User: The target is a transposase/invertase of the TIGR01784 family from Halanaerobium, possibly just one domain: MKLISHIFDDNFDNGLREVLPLLIELREKTTGPEYIETVVKYILNIGEEISLNELEQKSKNISAEGSAVIMTIAEKIYHDGKEEGREEGKVEIMHEMIEFALELKFGLRSKDIIEDIKEINDYNKLEEIKQAIRNYDSLEEFTASLNL

The starting minibinder is: MTEKEKKEQEKQNRKNLKQFRKDMKKISKKFFRNYKKSLKTGEKTFGQLLYDFLKDTLEALRVGVILLP

Where do they meet?

Advisor: Two binder helices and the tail lie against a mostly helical target surface, roughly I7 to E48. Every structure and binding outcome here is computed, not measured. Each trial alters the binder and is compared with the incumbent, the best design so far.

User: Would K25F/L54K leave binding unaffected?

Advisor: No, predicted binding drops. In helix 1, position 25 trades a salt bridge with target E92 for contact with F100. In helix 2, L54 nestles among target F12, G15, V19 and I43; lysine keeps only G15 and pairs with E18, and the pose shifts. A charge probably suits this greasy patch poorly, though K25F may contribute.

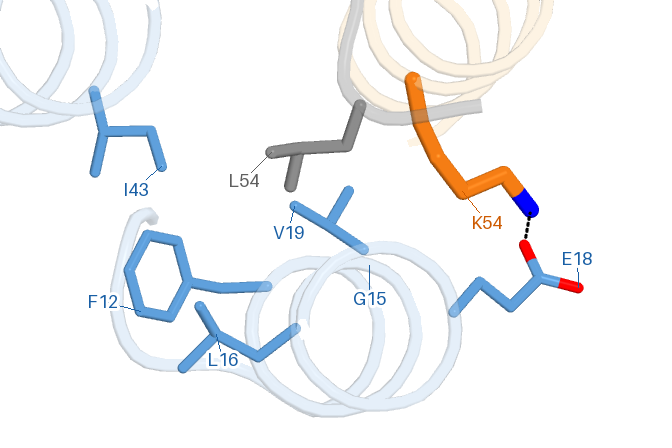
L54K (old side chain gray, new orange) beside target F12, G15, E18, V19 and I43 (blue). Dashes in these pictures mark polar contacts in a single prediction; some don't hold up in repeat predictions, and the text doesn't count them.

User: Is F46Y/K55L an upgrade or a downgrade?

Advisor: A predicted upgrade, and the new incumbent. In helix 2, tyrosine keeps phenylalanine's contact with target I7 and adds a hydrogen bond to the backbone of target I46. L55 gives up lysine's salt bridge with target E18. The added hydroxyl plausibly explains the gain, but neither substitution is tested alone.

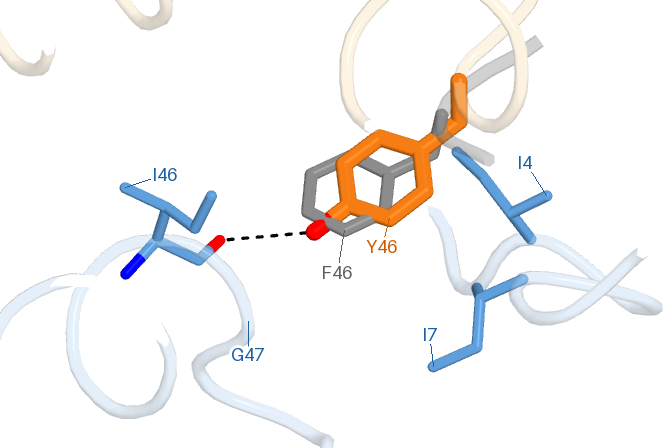
F46Y near target I4, I7, I46 and G47.

User: Does N13K/F20Y improve binding?

Advisor: No, predicted binding is far worse. In helix 1, K13 settles against target T31, which asparagine only grazes. F20 rests on target Y35, T38 and V39, and tyrosine loses V39. Its hydroxyl may fit badly there, although the lysine could share the blame.

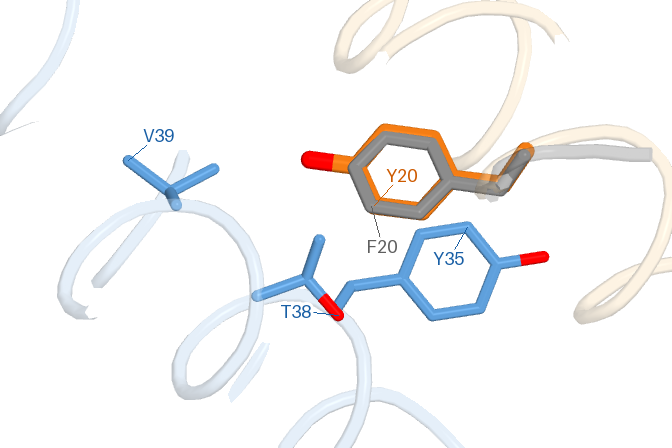
F20Y with target Y35, T38 and V39, the old binder overlaid on the new pose.

User: Does F32I/Y35H gain or lose affinity?

Advisor: Neither, by prediction, so the incumbent stays. Isoleucine loses F32's contact with target I46, while binder position 35 has no lasting contact either way. These helix 1 positions seem peripheral.

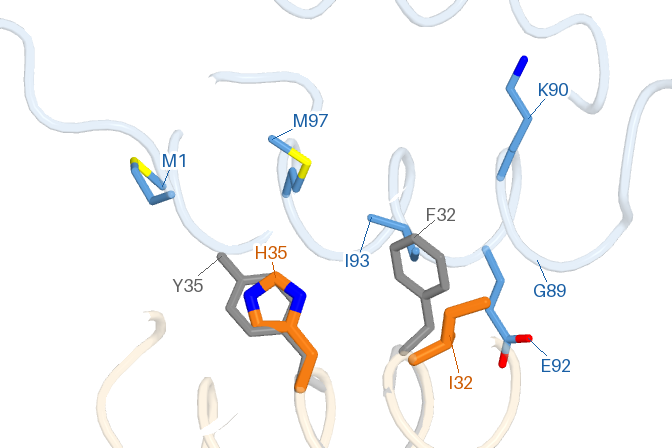
F32I/Y35H with target G89, K90, E92, I93 and M97, the old binder overlaid on the new pose.

User: Would L58A/G64A leave binding unchanged?

Advisor: No, predicted binding rises, making this the incumbent. In helix 2, A58 keeps target E18 but gives up leucine's contacts with V19 and L22. A64 leans on target Y35, which glycine hardly reaches. Binder L55 now meets target E18, and binder V65 gains target E25 and a backbone hydrogen bond to K29. Alanine may steady the helix better than glycine, or the pair may let it reseat.

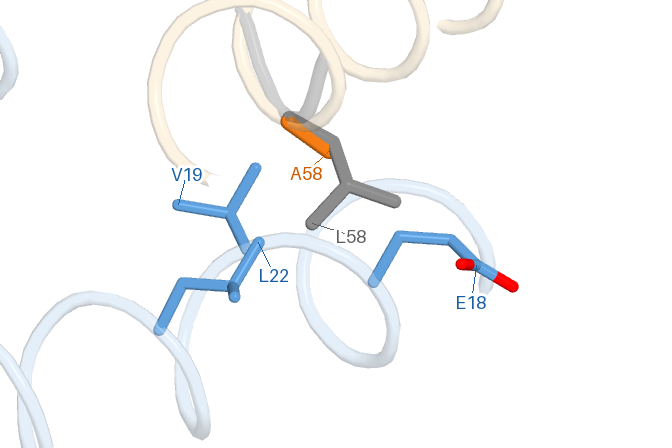
L58A with target E18, V19 and L22, the old binder overlaid on the new pose.

User: Is G47N/L54H a step up or down?

Advisor: A sideways move in the predictions, so it is not kept. N47 skims the target around N11, much like glycine. H54 holds target F12, G15 and V19 but loses I43, and binder R62 loses its salt bridge with target E18. A largely uncharged ring may fill this patch better than lysine does.

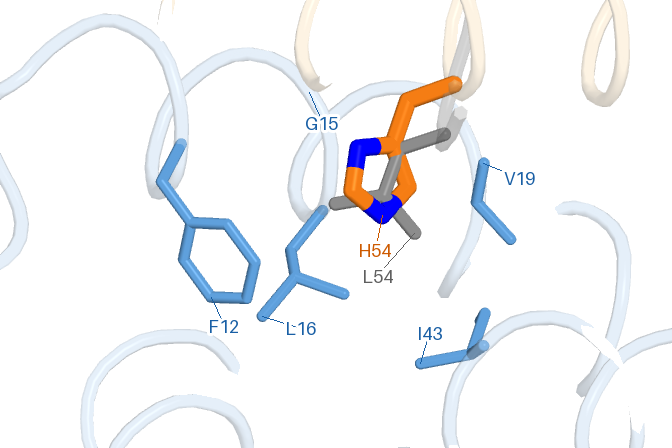
L54H among target F12, G15, L16, V19 and I43.

User: Does F32L/L68I bind better?

Advisor: No, predicted binding stays about the same, and the incumbent stands. Position 32 moves from target I46 to F100, E103 and L104. In the tail, isoleucine preserves leucine's contacts with target K29 and Y35 and the backbone hydrogen bond to K29, as suits a conservative swap.

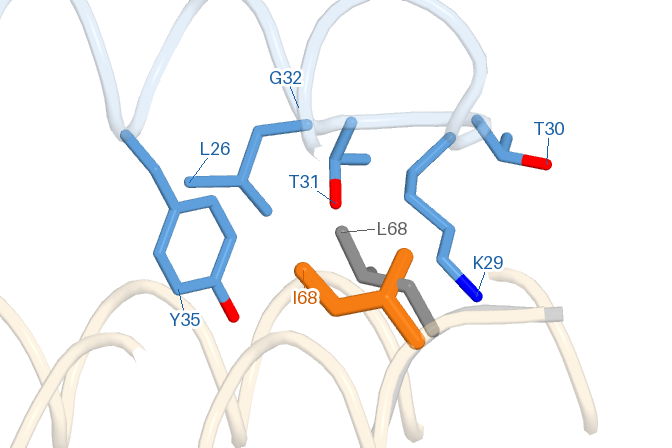
L68I near target L26, K29, T30, T31 and Y35.

User: Does F20I/T57D lose or gain affinity?

Advisor: It loses heavily in the predictions, and no reliable binding arrangement emerges. In the incumbent, F20 and helix 2's T57 both touch target V39. Isoleucine removes the ring, while aspartate would put a charge against that nonpolar valine. Either could be responsible.

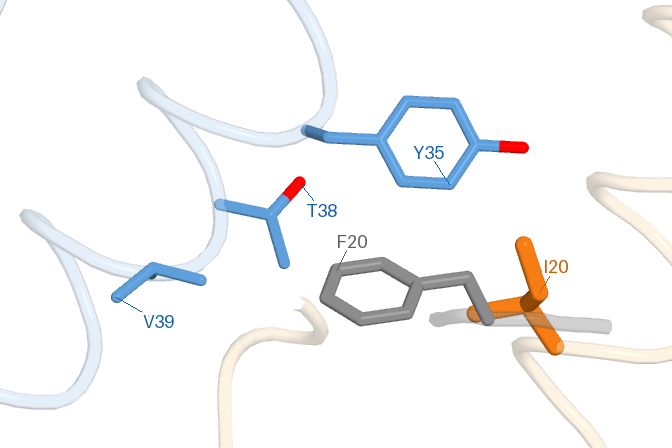
F20I with target Y35, T38 and V39, the variant overlaid on the earlier design's pose.

User: Would K36H/L68W leave binding unaffected?

Advisor: Yes, essentially, as modelled, so it is set aside. H36 brushes target M97, where lysine has no stable partner. W68 keeps target K29 and Y35 and adds T30 and T31, but binder positions 65 and 68 lose their backbone hydrogen bonds to K29. Gains and losses may cancel.

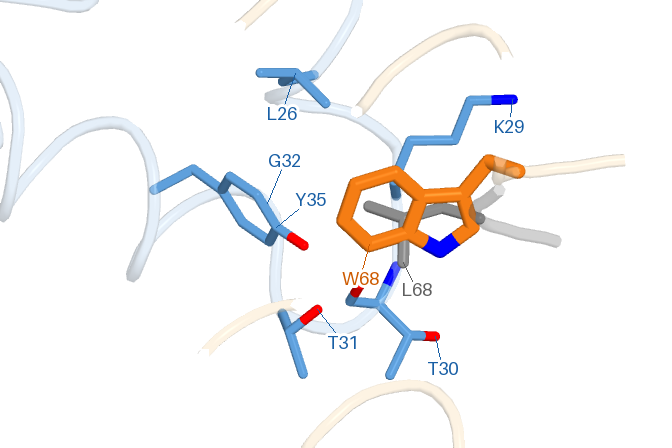
L68W near target L26, K29, T30, T31 and Y35.

User: Is Q48R/P69N an upgrade or a downgrade?

Advisor: Neither is predicted, and the incumbent remains. Position 48 in helix 2 only skims target N11 either way. Replacing the terminal proline loses a backbone hydrogen bond with target T30, and binder V65 loses its bond to target K29. Those bonds appear dispensable.

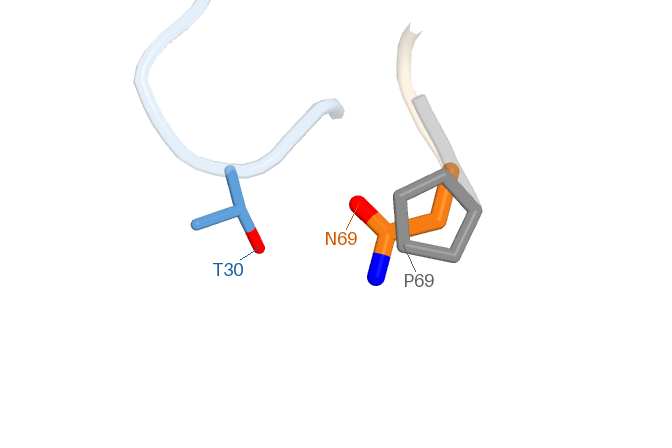
P69N beside target T30.

User: Does K25E/L50F strengthen binding?

Advisor: No, computed binding is similar, so it is not adopted. Position 25 now just grazes target Y42, whichever charge it carries. In helix 2, F50 adds target I7, I43 and G47 to leucine's F12 and I46. The ring fits, but the contacts don't explain why it brings no gain.

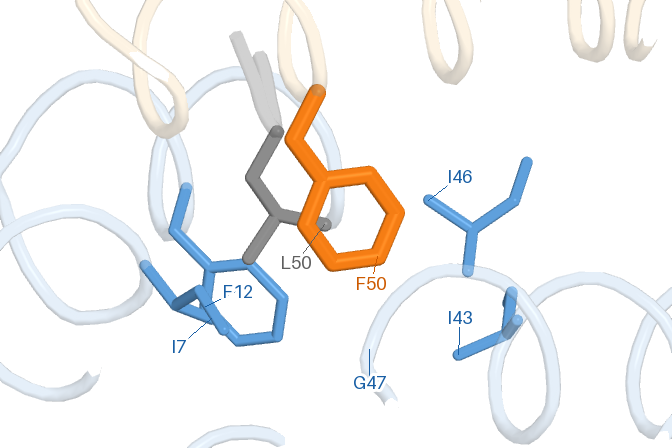
L50F among target I7, F12, I43, I46 and G47.

User: Does F32Q/A58I gain or lose affinity?

Advisor: Predicted affinity holds level, as does the incumbent. Glutamine loosens the contact with target I46. I58 adds target G15 and V19 to E18, while binder L54 loses target V19 and binder L55 loses target E18. Extra bulk seems to redistribute contacts, so smallness at 58 may not be essential.

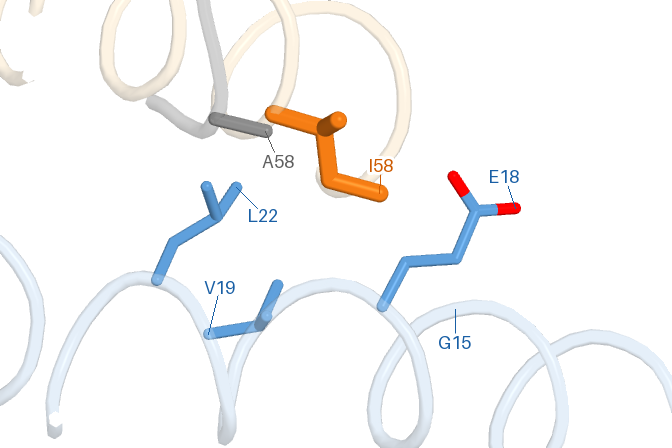
A58I near target G15, E18, V19 and L22.

User: Would L61E/V65W leave binding as it is?

Advisor: No, predicted binding falls sharply, with no dependable placement on the target. In helix 2, L61 sits among target L22, L23, L26 and V39, and V65 lies against target E25 and L26. Glutamate would bury a charge and tryptophan could crowd its neighbours; their effects cannot be separated.

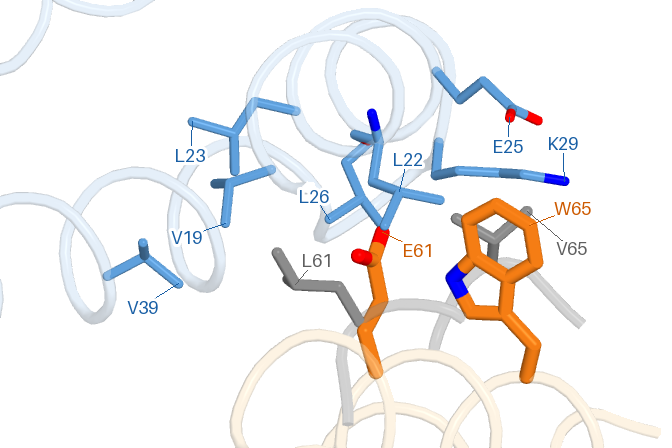
L61E/V65W with target L22, L23, E25, L26, K29 and V39, the variant overlaid on the earlier design's pose.

User: Is K30L/Q48G a step up or down?

Advisor: A predicted sideways move, which is not kept. Position 30 in helix 1 has no persistent target partner before or after, and 48 still only brushes target N11. There is apparently little to lose at either.

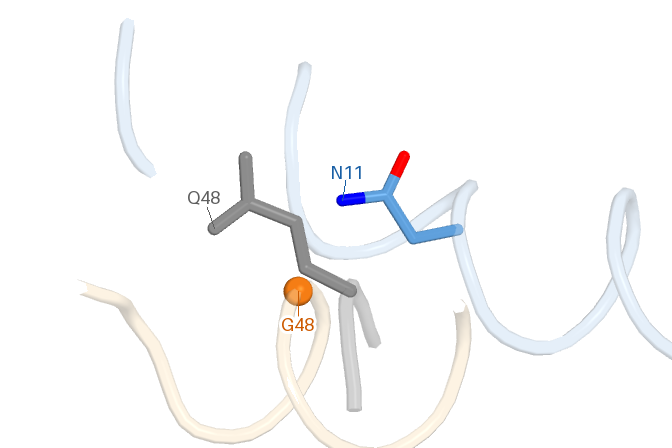
Q48G beside target N11.

User: Does L17Y/R62M bind better?

Advisor: No, modelled binding is comparable, leaving the incumbent in place. In helix 1, Y17 keeps leucine's contacts with target E34 and Y35, and adds hydrogen bonds to T38 and the E34 backbone. However, binder R21 and M24 lose their hold on target T38. In helix 2, M62 keeps target L22 but drops arginine's salt bridge with E18. The exchanges may offset each other.

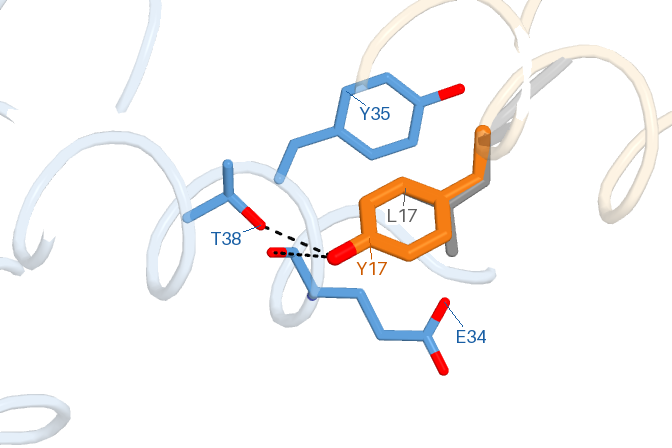
L17Y with target E34, Y35 and T38, the old binder overlaid on the new pose.

User: Does F31H/L39M lose or gain affinity?

Advisor: Neither, as computed, so it is passed over. Histidine's ring rests on target I46 as phenylalanine's does, and position 39, also in helix 1, makes no regular contact either way.

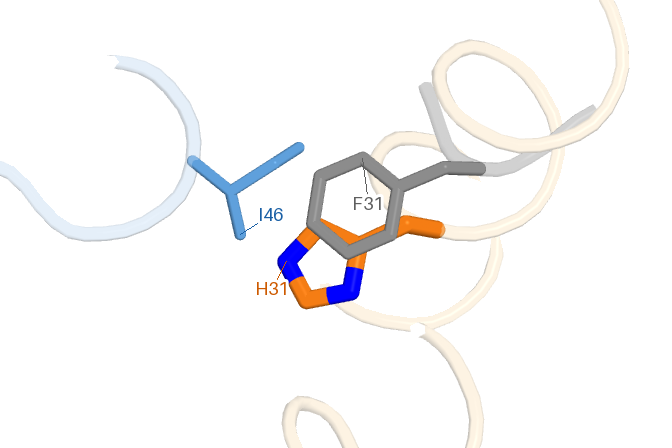
F31H against target I46.

User: Which design is best overall?

Advisor: The one carrying F46Y/K55L/L58A/G64A, with a confidently modelled interface and better predicted binding than the start: MTEKEKKEQEKQNRKNLKQFRKDMKKISKKFFRNYKKSLKTGEKTYGQLLYDFLLDTAEALRVAVILLP

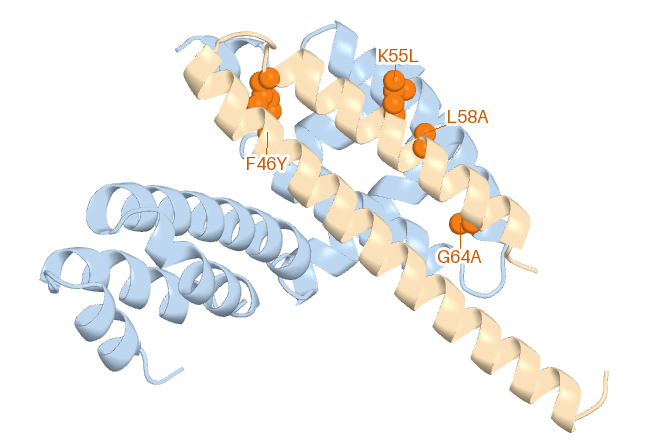
The final complex, target pale blue and binder pale orange, with side chains that differ from the start as orange spheres.

User: What does this target want from a binder?

Advisor: The predictions favor a largely nonpolar core: binder F20 on target Y35, T38 and V39, T57 on V39, leucine or phenylalanine at 50 and an uncharged residue at 54 near target F12, and L61 and V65 around target L26. They also favor Y46, which hydrogen-bonds to the backbone of target I46, alongside L55, and alanine at 64 against target Y35, alongside A58.

They argue against charges at 54, 57 and 61, replacing F20, and great bulk at 65, though all this is inferred from paired substitutions. Binder positions 30, 31, 32, 48 and the tail look tolerant, and salt bridges to target E18 appear optional. Extra contacts alone do not reliably raise predicted affinity.